# Nanobody loop swaps against a Brevundimonas BLUF domain-containing protein

Target, the BLUF domain-containing protein: MLYRVIYAAEALGATGTSVLSLAQILGVSERNNARDEITSRMLIHAGQVLQAAEGQRGDLDRLQKRLMADPRLGDLRILSDRPIISRSFTETMGLRRLSRGVADAVLAGRPLWELSPSQAEALLDDSSQPLSAVA

Starting nanobody: QVQLVESGGGLVQAGGSLRLSCAASGIDDPIISMAWYRQDPGKQRALVARISYGGGTKYDDSVKGRFTISRDNAKNTVHLQMNSLKPEDTAVYYCNARTLYGGRDYWGQGTQVTVSS

The site ran from the target's helical Gln64 and Met68, through a loop carrying Asp75 and Leu76, to strand residues Arg77 and Ile78. The nanobody's Ile32 and Tyr53 lay against Met68, Ser33, Arg50 and Arg98 engaged Asp75, and Leu100 and Tyr101 covered Ile78.

Nothing here was made or tested; all structures and binding effects are predictions. Numbering is sequential along each chain, not by antibody convention, and every swap was in the nanobody.

## Design 1

With phenylalanine in place of Tyr53, isoleucine in place of Gly56 and valine in place of Tyr101, predicted binding was far weaker. The tyrosines had rested on target Met68 and Ile78, and Gly56 had grazed target Leu12 and Pro71. No reliable pose emerged, leaving the cause open.

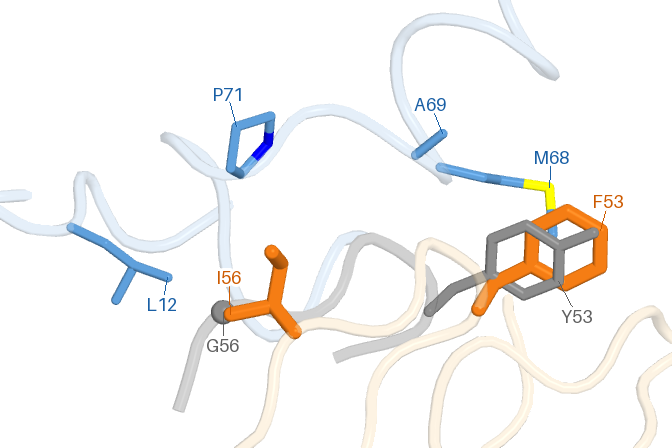
Phenylalanine at 53 and isoleucine at 56 near target Leu12, Met68 and Pro71, with old side chains gray, new ones orange and target residues blue. In every panel, a dashed line is a polar contact in that particular model; the text goes by what most predictions agree on, which may be fewer bonds.

## Design 2

Isoleucine in place of Pro30, valine in place of Ile32, glycine in place of Ser52 and serine in place of Gly55 ranked far worse. Only Ile32 had made substantial contact, with target Met68, Asp75 and Leu76. The binder could not be placed with confidence; altered loop shape was one possible reason.

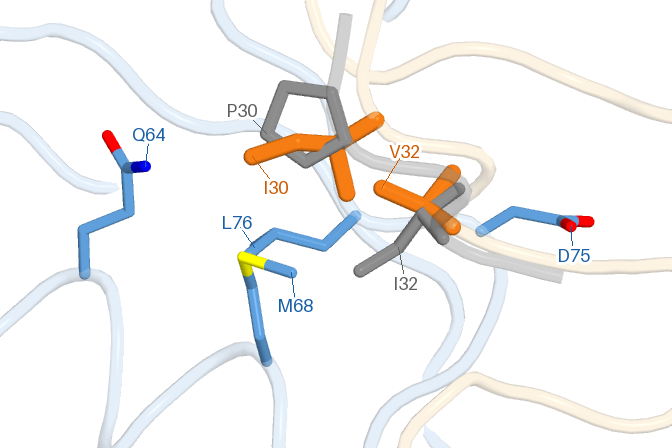
Valine at 32 and isoleucine at 30, with target Met68, Asp75 and Leu76.

## Design 3

Lysine in place of Arg50, isoleucine in place of Tyr53 and methionine in place of Gly54 were predicted to weaken binding greatly. Arg50 had formed a salt bridge with target Asp75, and Gly54 a main-chain hydrogen bond with target Met68. Lysine kept the charge but had shorter reach, though the uncertain pose prevented assigning blame.

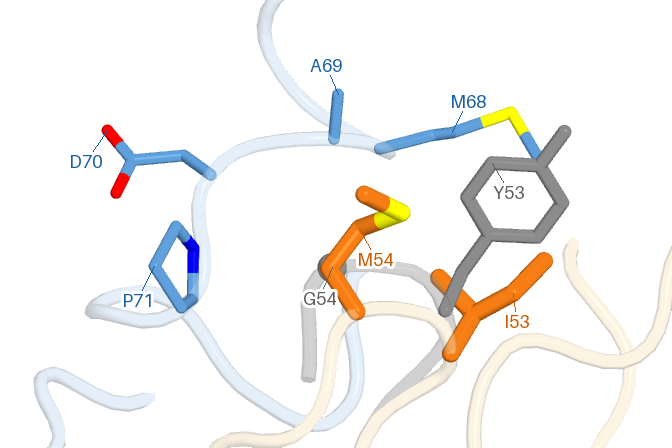
Methionine at 54 and isoleucine at 53, beside target Met68 through Pro71.

## Design 4

Proline in place of Gly54, serine in place of Arg98 and lysine in place of Tyr101 were computed to be highly unfavorable. No dependable pose remained. Proline lacks a backbone NH, so it may have disrupted the bond to target Met68, and serine could not reproduce Arg98's salt bridge to target Asp75.

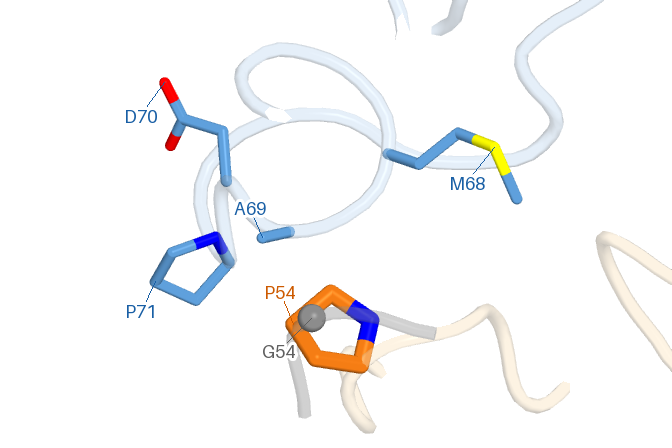
Proline at 54, with target Met68 through Pro71.

## Design 5

The design with valine in place of Ile32 and glutamate in place of both Tyr53 and Gly54 was expected to be a much weaker binder. All three positions had contacted target Met68. Acidic side chains plausibly suited that greasy surface poorly, but the model gave no trustworthy arrangement to check.

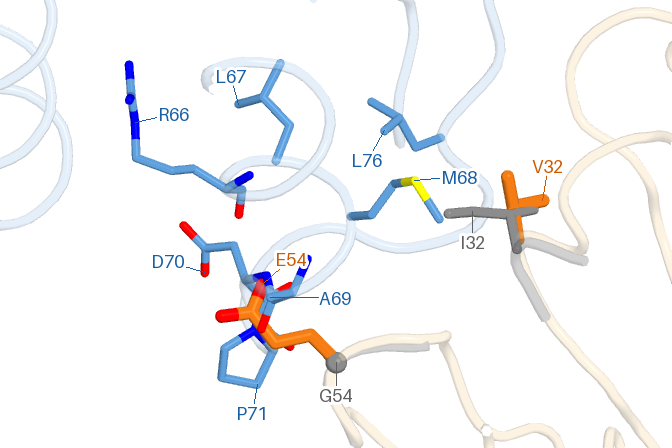
Glutamate at 54 and valine at 32, laid onto the earlier pose near target Met68, Pro71 and Leu76.

## Design 6

Alanine in place of Gly54, glutamine in place of Lys58 and lysine in place of Tyr101 ranked far worse. Ala54 pressed against target Ala69 and Pro71 instead of bonding to Met68. Gln58 lost the salt bridge to target Glu10, and Lys101 only brushed target Ile78. Ile32, Ser33 and Arg50 also lost their contacts with target Asp75, suggesting that the binder had shifted, perhaps pushed by the added methyl at 54.

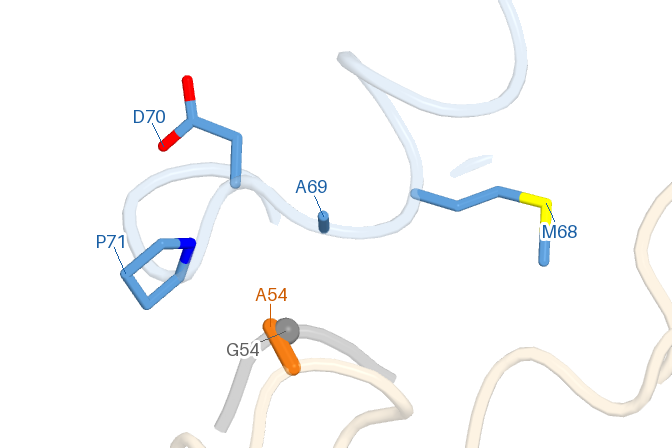
Alanine at 54, beside target Met68, Ala69 and Pro71.

## Design 7

With leucine in place of Gly54, histidine in place of Gly56, glycine in place of Leu100 and serine in place of Gly103, predicted binding was much weaker. The pose was unresolved. Leu100 had bonded to the backbone of target Ile78 and lain across Gln64, Leu76, Arg77 and Ile78; glycine offered no side chain for that packing.

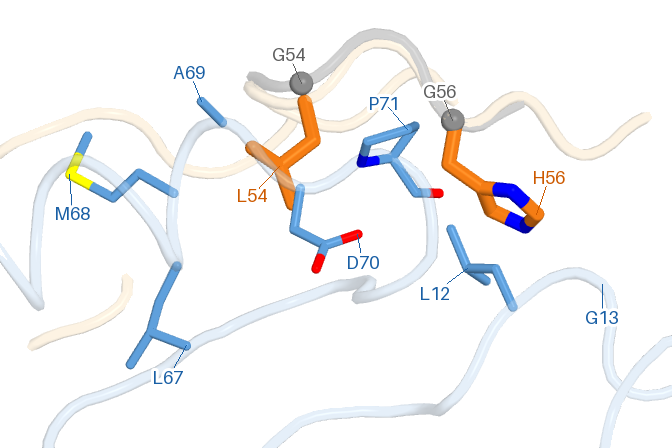
Leucine at 54 and histidine at 56, laid onto the earlier pose near target Leu12, Met68 and Pro71.

## Design 8

Phenylalanine in place of Ile31, proline in place of Ile32 and alanine in place of Tyr53 were predicted to strengthen binding. Pro32 kept contact with target Met68 and Leu76, while Ser33 settled against target Asp75. Phe31 newly grazed Met68, and Ala53 gave up most of tyrosine's contact there. Proline may have steadied CDR1, although no swap was isolated. This became the best design so far.

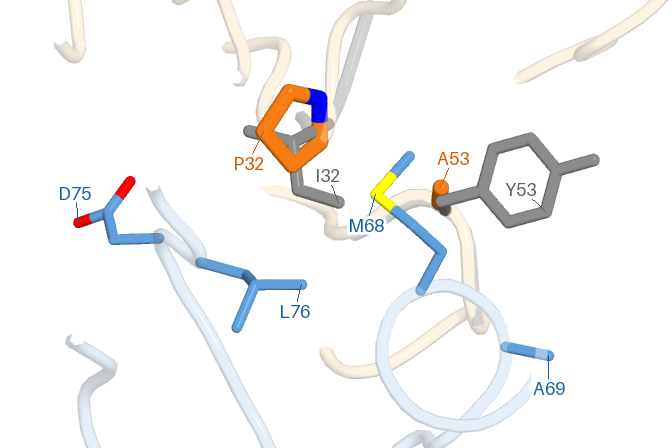
Proline at 32 and alanine at 53, with target Met68, Asp75 and Leu76.

## Design 9

Leucine in place of both Phe31 and Pro32, proline in place of Leu100 and arginine in place of Tyr101 ranked far worse than design 8. No credible pose was found. Proline at 100 may have disturbed the backbone pairing with target Ile78, while arginine brought charge to a hydrophobic contact.

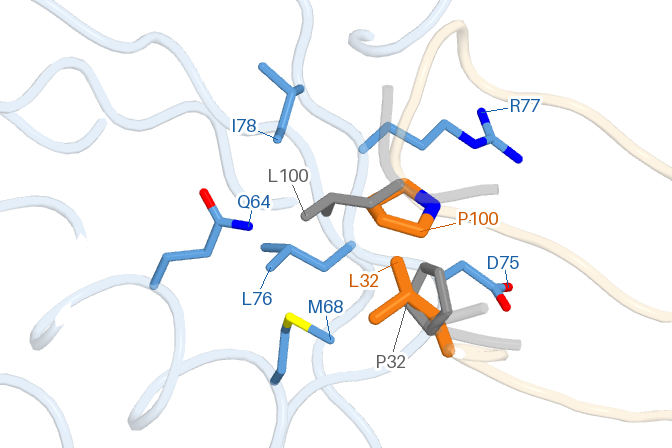
Proline at 100 and leucine at 32, near target Met68, Leu76 and Ile78.

## Design 10

Glycine in place of Phe31, isoleucine in place of Gly54, valine in place of Leu100 and alanine in place of Gly103 were computed to be strongly unfavorable. Placement was uncertain. Shorter valine might not have spanned target Gln64 to Ile78 as leucine had, but Gly54 was also gone.

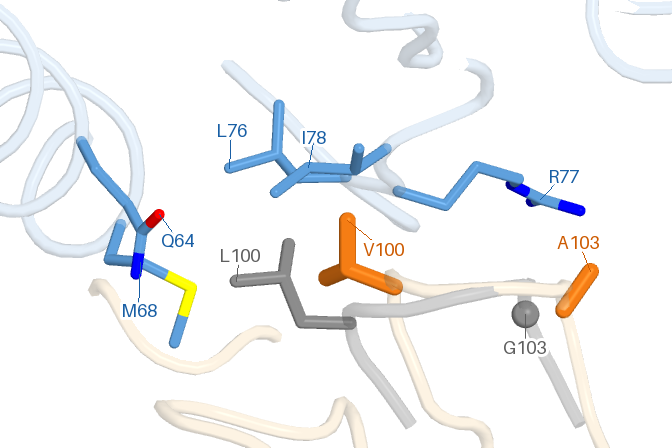
Valine at 100 and alanine at 103, laid onto the earlier pose near target Leu76, Arg77 and Ile78.

## Design 11

With tyrosine in place of Pro32, alanine in place of Ser33 and serine in place of Gly102, the design was expected to be a far weaker binder. It had no well-defined pose. Alanine removed the hydroxyl suited to hydrogen bonding with target Asp75, and tyrosine may have crowded target Met68 and Leu76. Gly102 had bonded to target Ile78 through the backbone.

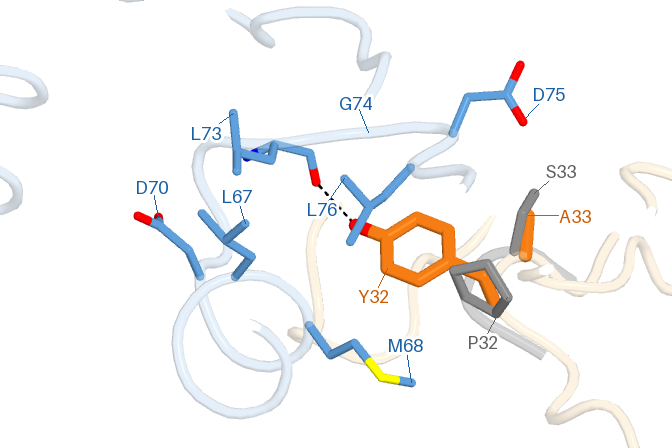
Tyrosine at 32 and alanine at 33, with target Met68, Asp75 and Leu76.

## Design 12

Tyrosine in place of Gly54, glycine in place of Thr57 and valine in place of Leu100 ranked far worse. Thr57 had only skimmed target Leu12, so the other swaps, both at backbone hydrogen-bonding positions, were likelier causes. Without a reliable pose, they could not be separated.

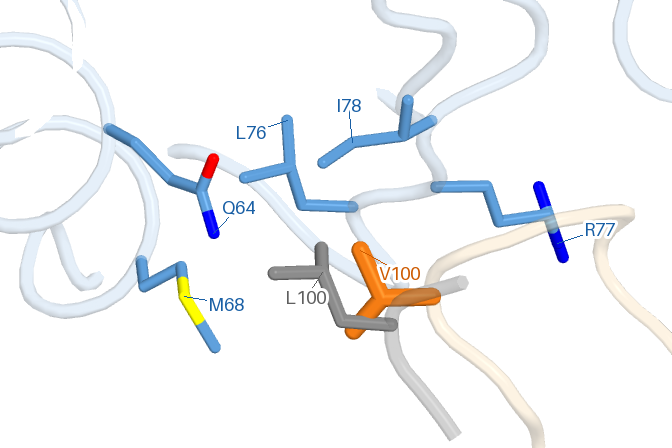
Valine at 100, among target Gln64, Met68, Leu76 and Ile78.

## Design 13

Arginine in place of Ala53, asparagine in place of Gly54 and methionine in place of Gly56 were predicted to weaken binding sharply. The complex could not be modelled confidently. All three added bulk where small residues had approached target Met68, Pro71 and Leu12, so crowding was plausible.

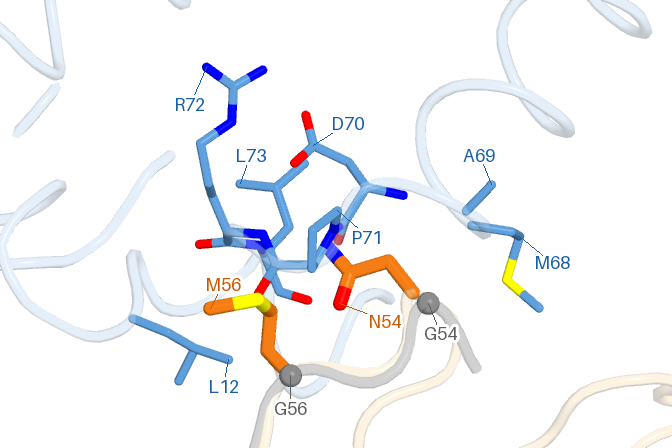
Asparagine at 54 and methionine at 56, laid onto the earlier pose near target Leu12, Met68 and Pro71.

## Design 14

With threonine in place of Pro30, isoleucine in place of Phe31, tyrosine in place of Ala53 and proline in place of Gly103, predicted binding was stronger than for design 8. Thr30 and the restored Tyr53 both sat against target Met68, while Ile31 only brushed it.

Pro103 itself merely grazed target Arg77, but may have reshaped CDR3. Gly102's backbone now bonded to Arg77, and Arg104 formed a salt bridge with target Asp75 and leaned on target Trp113. Arg98 escaped its like-charge approach to Arg77, though Leu100 lost target Gln64. These swaps were carried forward together as the best design so far.

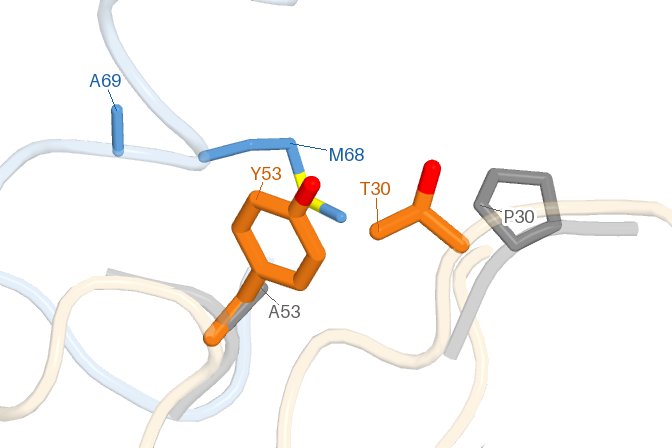
Tyrosine at 53 and threonine at 30, beside target Met68 and Ala69.

## Design 15

Valine in place of Pro32, serine in place of Tyr53 and tyrosine in place of Pro103 ranked worse than design 14. Val32 kept proline's partners, Ser53 traded packing for a hydrogen bond to the backbone of target Met68, and Tyr103 reached target Arg77 and Trp113. The new contacts apparently did not repay the losses, which included Gly102's bond to Arg77, Arg104's salt bridge and Ser33's packing against target Asp75.

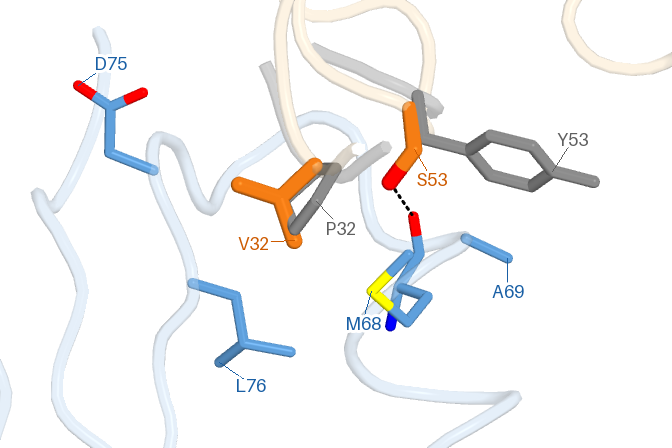
Valine at 32 and serine at 53, with target Met68, Asp75 and Leu76.

## Design 16

Valine in place of Ile31, asparagine in place of Ser33, leucine in place of Tyr53 and arginine in place of Leu100 were computed to be very unfavorable. No convincing pose emerged. Arginine put a charge where leucine had met target Leu76 and Ile78, and asparagine may have been too large beside target Asp75.

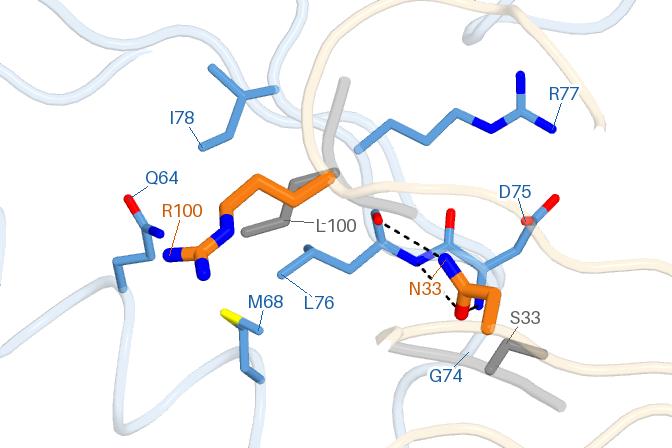
Arginine at 100 and asparagine at 33, near target Asp75, Leu76 and Ile78.

## Design 17

With lysine in place of Thr30, phenylalanine in place of Ile31, threonine in place of Pro103 and serine in place of Arg104, predicted binding was weaker. Lys30 and Phe31 only skimmed target Met68, and Thr103 and Ser104 made no lasting contact, forfeiting target Asp75 and Trp113. Gly102 lost its bond to target Arg77, Arg98 again neared that like charge, and Leu100 regained target Gln64. This reversal fitted the idea that Pro103 had helped shape CDR3.

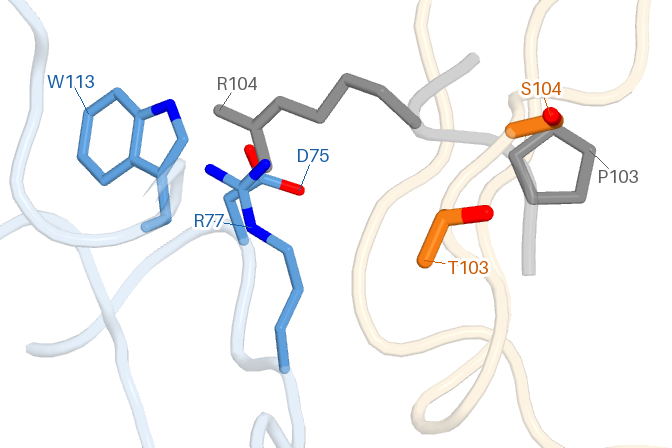
Serine at 104 and threonine at 103, with target Asp75, Arg77 and Trp113.

## What the target wants

Design 14 was best overall, ranking far better than the start with a confidently predicted interface. Its net changes were threonine in place of Pro30 and proline in place of both Ile32 and Gly103.

Final nanobody: QVQLVESGGGLVQAGGSLRLSCAASGIDDTIPSMAWYRQDPGKQRALVARISYGGGTKYDDSVKGRFTISRDNAKNTVHLQMNSLKPEDTAVYYCNARTLYGPRDYWGQGTQVTVSS

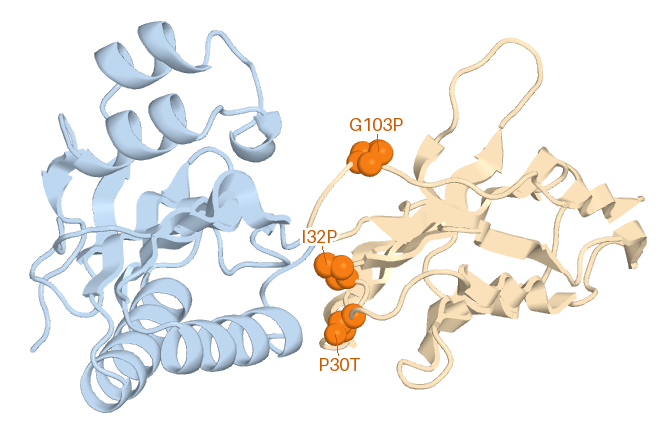
The final complex, target pale blue and binder pale orange, with side chains changed from the start as orange spheres.

The predictions favored uncharged packing around target Met68, from Thr30, Pro32 and Tyr53, although alanine at 53 was tolerated. Target Asp75 was best served by Ser33's small hydroxyl and the positive charges of Arg50, Arg98 and Arg104, and target Glu10 by Lys58. Along the target's Leu76 to Ile78, the models preferred hydrophobic Leu100 and Tyr101, backbone bonds from Leu100 and Gly102, and proline at 103, with Arg104 reaching target Trp113.

The predictions argued against any side chain at 54, a charge at 100 or 101, and replacing Ser33 or Leu100. Every such design ranked far worse, but swaps always came in groups, so each preference remains an inference.